# Mutating a helical minibinder against Rap guanine nucleotide exchange factor 2

The target is the N-terminal Ras-GEF domain of human Rap guanine nucleotide exchange factor 2. The site is a mostly helical surface with an adjoining loop, where phenylalanines, leucines and threonines lie beside a pair of aspartates. The binder has 74 residues and faces it with two helices.

Target sequence: KGHIVIKGTSERLTMHLVEEHSVVDPTFIEDFLLTYRTFLSSPMEVGKKLLEWFNDPSLRDKVTRVVLLWVNNHFNDFEGDPAMTRFLEEFENNLEREKMGGHLRLLNIACAAK

Starting binder: QAALDRQRREIEGVLRPLWEEFQDLLNQPPHDRDVQRAFRRVRREFHAAAMIYKRILQARARAEARERRRNGGN

Nothing here was measured: both the structures and the effects on binding are computed predictions. Each mutant is built on the running best and compared with it.

## 1. R43I

Binder Arg43, on helix 2, forms salt bridges with target Asp25 and Asp31, hydrogen-bonds to the target's Thr27 backbone and leans on its Phe28. If R43I is made, predicted binding is comparable, so the start stays. Isoleucine keeps only the Phe28 contact, but new contacts from helix 1 to target Ser10 and Thr14 may compensate.

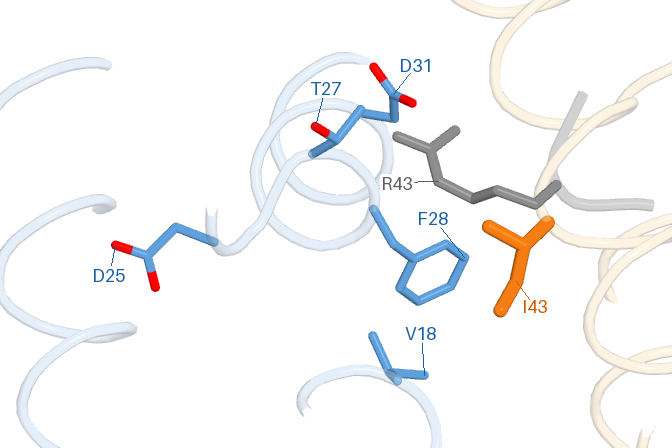
R43I, with the old side chain gray, the new one orange, and target residues including Asp25, Phe28 and Asp31 blue. Only one of the repeated predictions is pictured each time, with dashes for its possible hydrogen bonds; the text goes by what most predictions agree on, which may be fewer bonds.

## 2. F22L/R43S

Binder Arg43 now changes along with Phe22, which rests against target Phe28 from helix 1. Benchmarked against the running best, this mutant ranks about equally for predicted binding and is set aside. The leucine meets target Leu13 and the serine target Asp25. In this background the salt bridges again look dispensable.

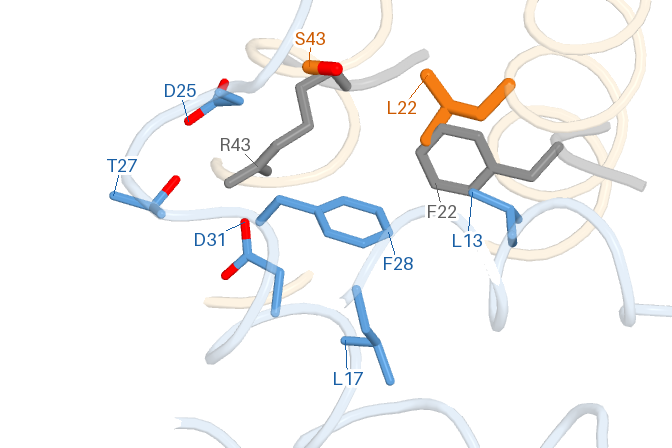
F22L/R43S with target Leu13, Asp25, Phe28 and Asp31.

## 3. R43N

A short, neutral amide replaces the arginine that spans both target aspartates. The computed verdict on R43N is essentially unchanged binding. The binder shifts, and its Asn43 hydrogen-bonds to the backbone of target Val23, apparently an even trade.

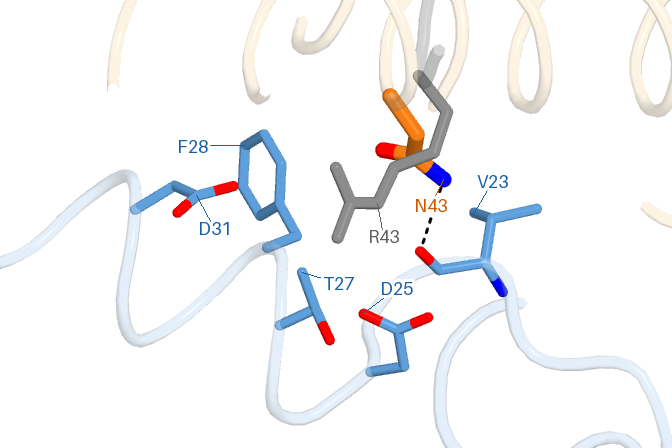
R43N with target Val23, Asp25 and Asp31.

## 4. E12Q/K54L

Binder Glu12, on helix 1, touches target Thr38, while binder Lys54, on helix 2, touches target Leu34. With E12Q/K54L, binding is expected to be poorer. The glutamine bonds to the Thr38 backbone and the leucine still meets Leu34, but the pose shifts and binder Arg43 loses its salt bridges. Losing those was tolerated before, so the wider rearrangement may matter more.

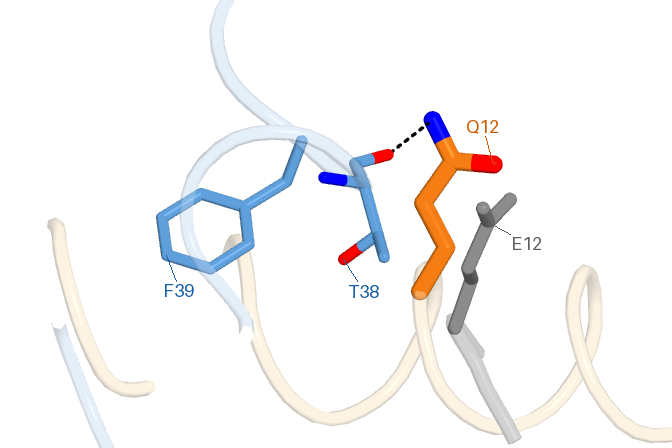
E12Q with target Thr38 and Phe39.

## 5. H47N/K54L

K54L is now paired with a mutation of binder His47, which hydrogen-bonds to target Asp31 from helix 2. Against the running best, the pair ranks far lower for predicted binding. No reliable pose emerges. Asparagine may be too short to replace the histidine, although K54L could share the blame.

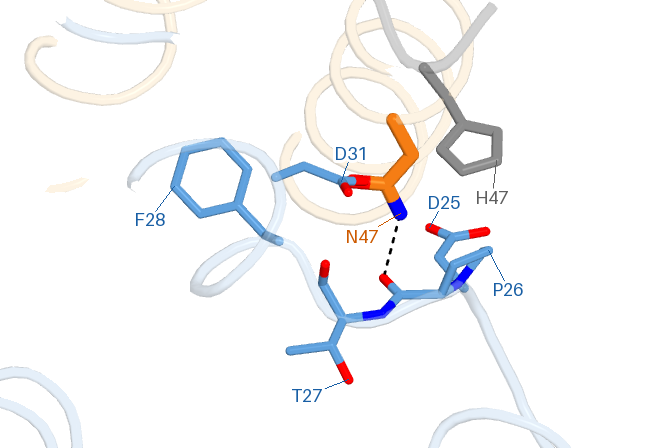
H47N with target Thr27, Phe28 and Asp31.

## 6. L15S/W19V

On helix 1, binder Leu15 lies against target Thr35, and binder Trp19 against target Phe32 and Phe39. The verdict on L15S/W19V is greatly reduced predicted binding. The binder cannot be placed with confidence, plausibly because shrinking both side chains strips away much of its hydrophobic face.

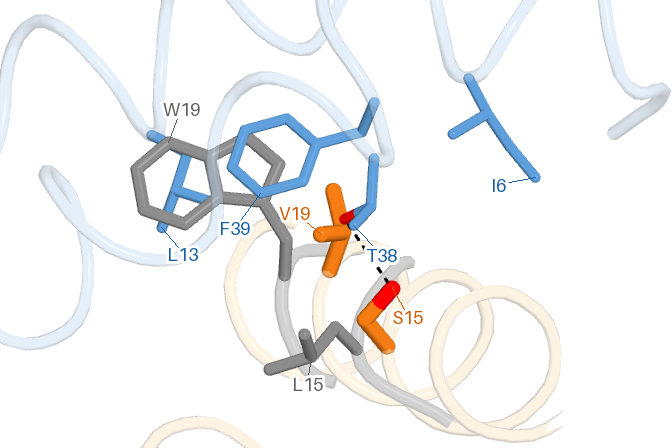
L15S/W19V, with the old binder laid onto the new pose, beside target Ile6, Leu13, Thr38 and Phe39.

## 7. E12Y/Q28I

Binder Glu12 contacts target Thr38, whereas binder Gln28, in the loop, has no steady partner. If E12Y/Q28I is made, binding is predicted to be poorer. The tyrosine still meets Thr38, and the isoleucine stays unengaged. Binder Trp19 gains contacts while binder Phe46 loses some, which does not clearly explain the decline.

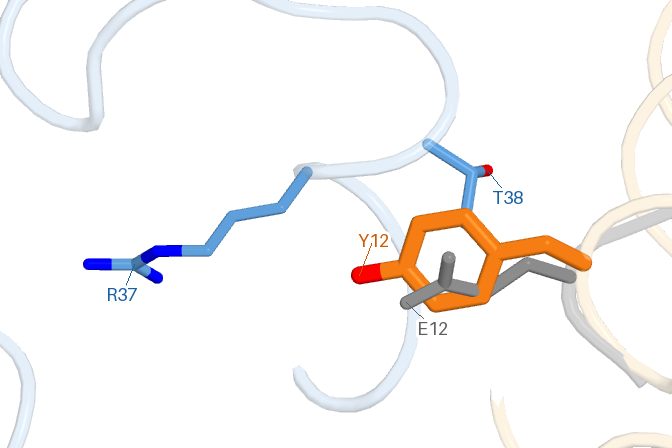
E12Y, with the old binder laid onto the new pose, beside target Arg37 and Thr38.

## 8. E20A/Q23A

Neither Glu20 nor Gln23, on binder helix 1, touches the target steadily. The double alanine mutant ranks higher for predicted binding and becomes the running best. Binder Ala23 nestles against target Thr9 and Leu13, and binder Ala20 grazes Thr9. Binder Trp19 gains target Phe28 and a hydrogen bond to target Thr35, though it also did so in mutant 7. Trimming long polar side chains probably lets the helix sit closer, and alanine favors helices; the two mutations' shares cannot be separated.

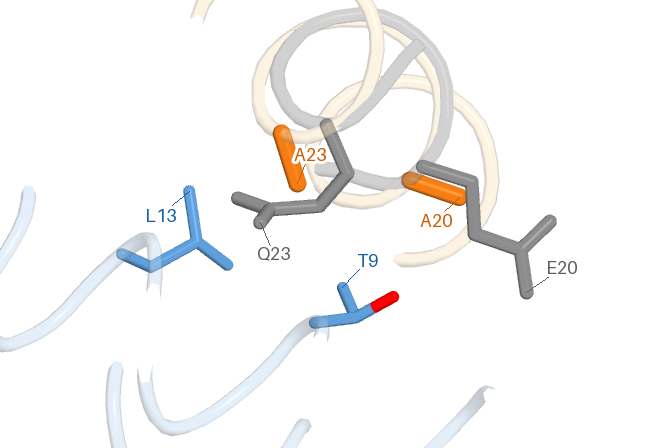
E20A/Q23A, with the old binder laid onto the new pose, beside target Thr9 and Leu13.

## 9. F46Q/Y53S

On helix 2, binder Phe46 now covers target Asp31 and Thr35, and binder Tyr53 also meets Thr35. The computed verdict on F46Q/Y53S is sharply reduced binding. The glutamine only brushes Thr35, and the serine just reaches target Leu34. Exchanging both rings for smaller polar groups probably leaves this target helix poorly covered.

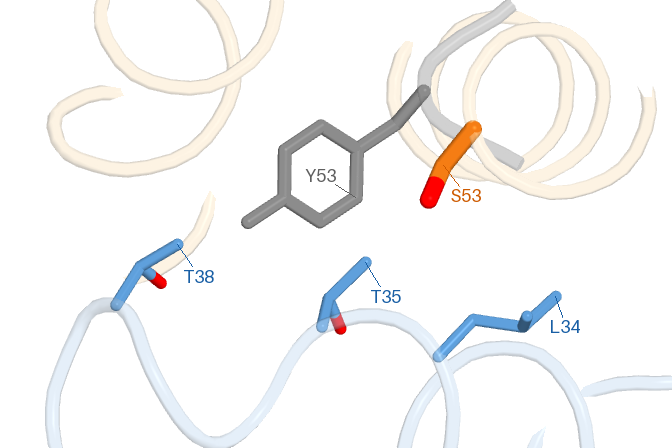
Y53S with target Leu34, Thr35 and Thr38.

## 10. A59R

Binder Ala59, farther along helix 2, has no lasting target contact. With A59R, binding is expected to be comparable, and the mutation is not kept. The arginine finds no partner either, as befits a position outside the interface.

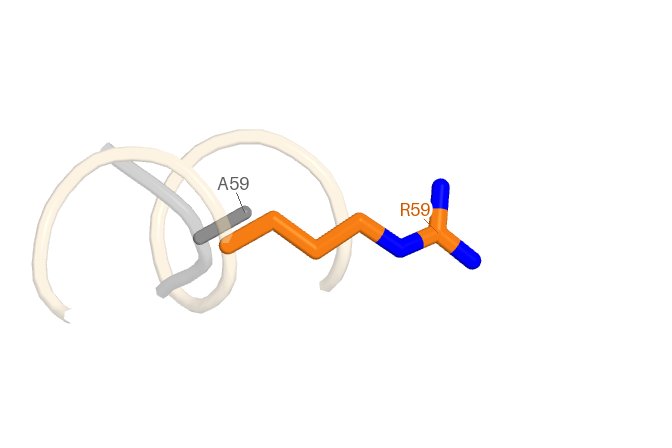
A59R, with no target residue close enough to draw.

## 11. F39Y

The binder's own Phe39, on helix 2, rests on target Val24 and Asp25. Benchmarked against the running best, F39Y ranks higher for predicted binding and is carried forward. The ring stays against Asp25 and now hydrogen-bonds to target His16 and Asp25. The likely gain is the added hydroxyl, which satisfies polar neighbors while preserving aromatic packing.

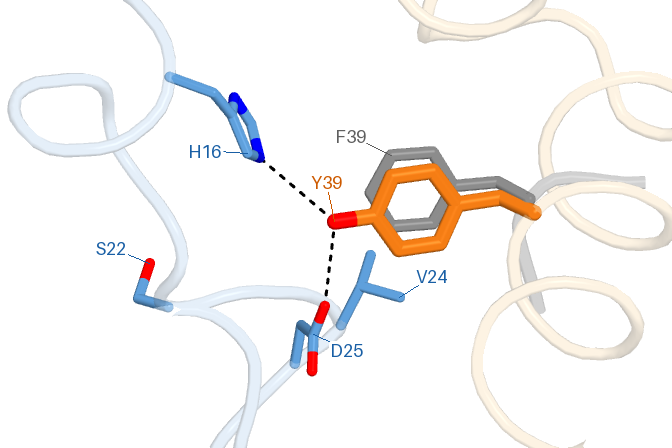
F39Y with target His16, Ser22, Val24 and Asp25.

## 12. E12H/A23I

Binder Glu12 sits on target Thr38, and binder Ala23 against target Thr9 and Leu13. The verdict on E12H/A23I is much weaker predicted binding. Both replacements keep those partners, and the isoleucine adds target Arg12, but binder Trp19 leaves target Phe28 and Phe32. The branched side chain may wedge helix 1 away, though the histidine could also contribute.

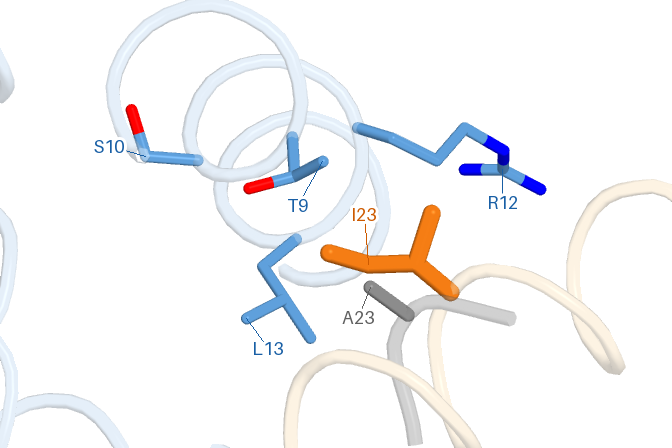
A23I with target Thr9, Arg12 and Leu13.

## 13. N27L/R43S

Binder Asn27, at the end of helix 1, hydrogen-bonds to target Arg12, while binder Arg43 pairs with both target aspartates. If N27L/R43S is made, predicted binding is far poorer. The leucine touches Arg12 without bonding, and the serine offers just a hydrogen bond to target Asp25. R43S was tolerated in mutant 2, which casts suspicion on N27L, but the arginine may matter more in this background.

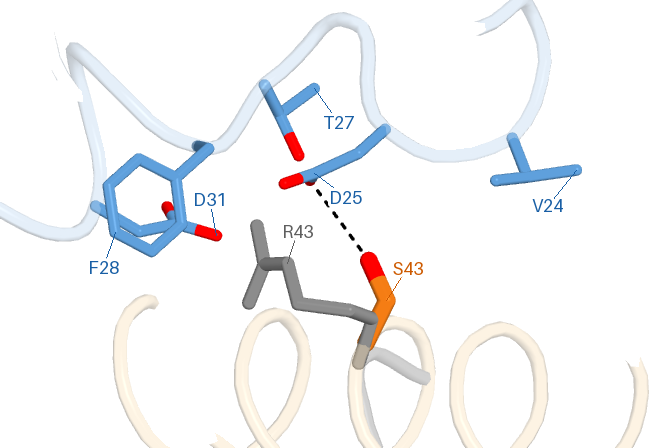
R43S with target Asp25, Thr27, Phe28 and Asp31.

## 14. L15T/Y39N

Binder Leu15 contacts target Thr35, and binder Tyr39 links target His16 and Asp25. Compared with the running best, L15T/Y39N ranks far lower for modelled binding. Neither replacement holds a steady contact, presumably because both are too short to reach.

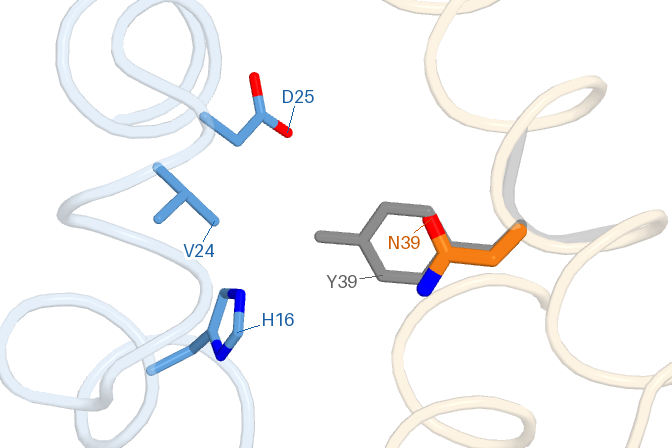
Y39N with target His16, Val24 and Asp25.

## 15. H47R/A50V

Binder His47 touches target Thr27 and bonds to target Asp31; a turn along, binder Ala50 skims target Asp31, Leu34 and Thr35. The computed verdict on H47R/A50V is greatly reduced binding. The arginine gains a salt bridge to Asp31, but the valine adds no firm contact, and binder Arg43 and Phe46 lose packing. Extra bulk may pry helix 2 from the surface.

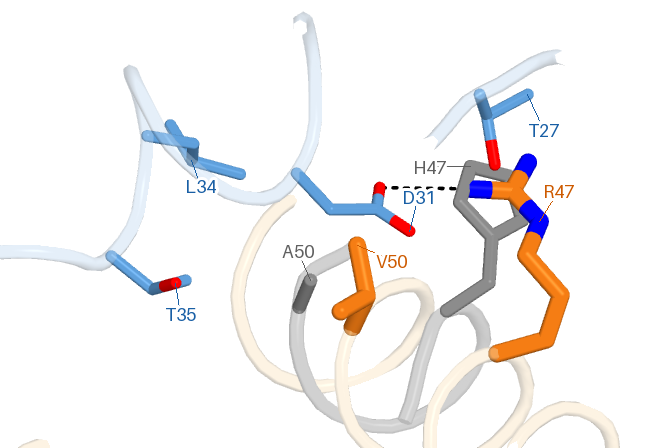
H47R/A50V with target Thr27, Asp31, Leu34 and Thr35.

## 16. L15Q

Here binder Leu15, against target Thr35, changes alone. With L15Q, binding is expected to be slightly poorer. Glutamine retains the contact, although binder Arg16 loses its bond to the backbone of target Thr38. Its length probably preserves most of the packing, with a small penalty for polarity.

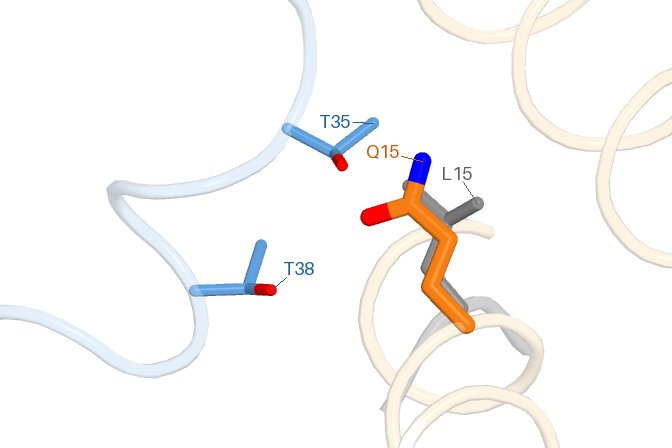
L15Q with target Thr35 and Thr38.

## 17. Y53M/L57Y

On helix 2, binder Tyr53 meets target Thr35, and binder Leu57 grazes target Leu34. Against the running best, Y53M/L57Y ranks lower for predicted binding. The new tyrosine lies on Leu34 and hydrogen-bonds to target Arg37, but the methionine makes only glancing contact, and binder Trp19 loses target Phe28 and its bond to Thr35. Gains at the rim seem not to repay losses at the center.

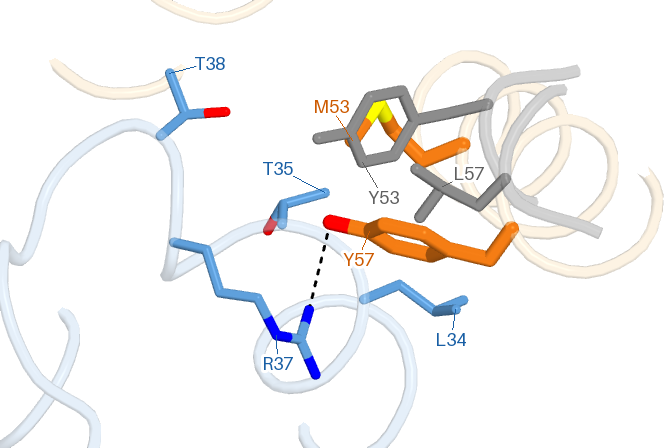
Y53M/L57Y with target Leu34, Thr35 and Arg37.

## 18. Q1N/F46I

Binder Gln1, at the N terminus, has no steady partner, while binder Phe46 lies over target Asp31 and Thr35. The verdict on Q1N/F46I is improved predicted binding, making this the running best. The isoleucine scarcely reaches Asp31, yet binder Leu15, Trp19 and Tyr53 gain target Thr38, Asp31 and Leu34, respectively. A smaller hydrophobic residue may let its neighbors settle. Binder Asn1 stays unengaged, so F46I is the likelier cause, though it is not tested alone.

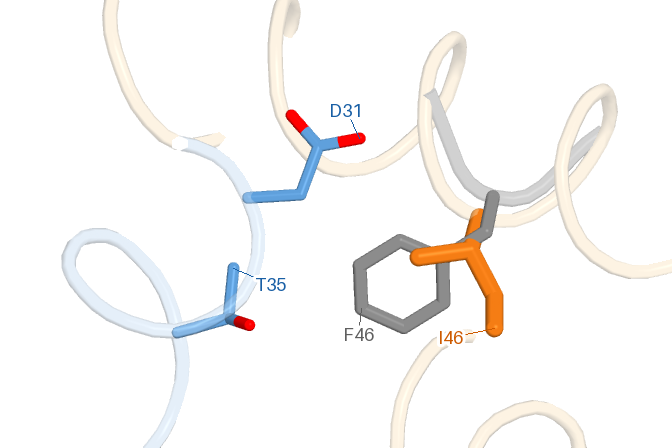
F46I with target Asp31 and Thr35.

## 19. R16S/Y53V

Binder Arg16, on helix 1, now only brushes target Thr38, and binder Tyr53 covers target Leu34 and Thr35. If R16S/Y53V is made, predicted binding is comparable, so the running best stands. The serine hydrogen-bonds to the Thr38 backbone and the valine keeps Thr35, perhaps enough to offset the loss of Leu34.

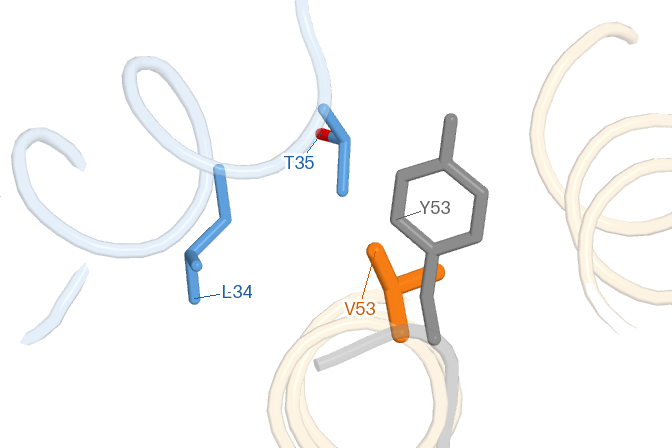
Y53V with target Leu34 and Thr35.

## The overall best and what the target favors

The overall best is mutant 18, carrying Q1N/E20A/Q23A/F39Y/F46I. It ranks far above the start for predicted binding, with a confidently modelled interface.

Final binder: NAALDRQRREIEGVLRPLWAEFADLLNQPPHDRDVQRAYRRVRREIHAAAMIYKRILQARARAEARERRRNGGN

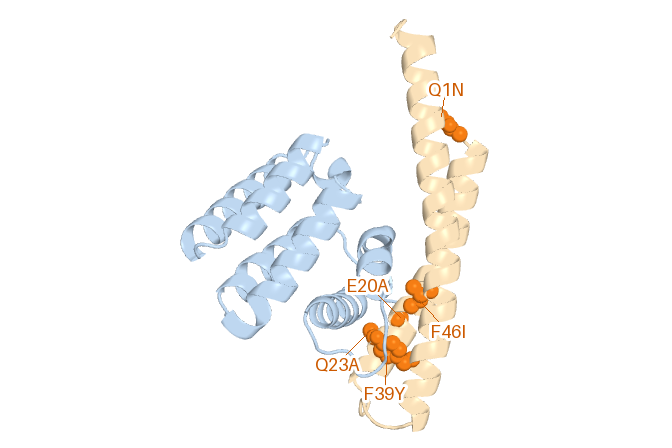
The final complex, with the target pale blue, the binder pale orange, and side chains that differ from the start as orange spheres.

On binder helix 1, the predictions favor a hydrophobic center. Trp19 lies among the target's Leu13, Phe28, Phe32 and Phe39 and bonds to its Thr35, flanked by binder Leu15 and Phe22. Alanines suit binder positions 20 and 23 near target Thr9, and binder Asn27 supplies a polar partner for target Arg12.

On helix 2, they favor hydrogen-bond donors facing the acidic patch: binder Tyr39 for target His16 and Asp25, and binder His47 for target Asp31. Binder Arg43 reaches both aspartates, although it is replaceable in the starting design. A moderate hydrophobic side chain appears to suit binder position 46, while binder Tyr53 and Lys54 cover target Leu34.

The predictions argue against small or polar replacements across the hydrophobic face, and against added bulk at binder positions 23, 47 and 50. Every mutant altering binder Glu12 or Lys54 also fares worse. Most of these warnings come from paired mutations, so they apply more firmly to the pairs than to any one residue.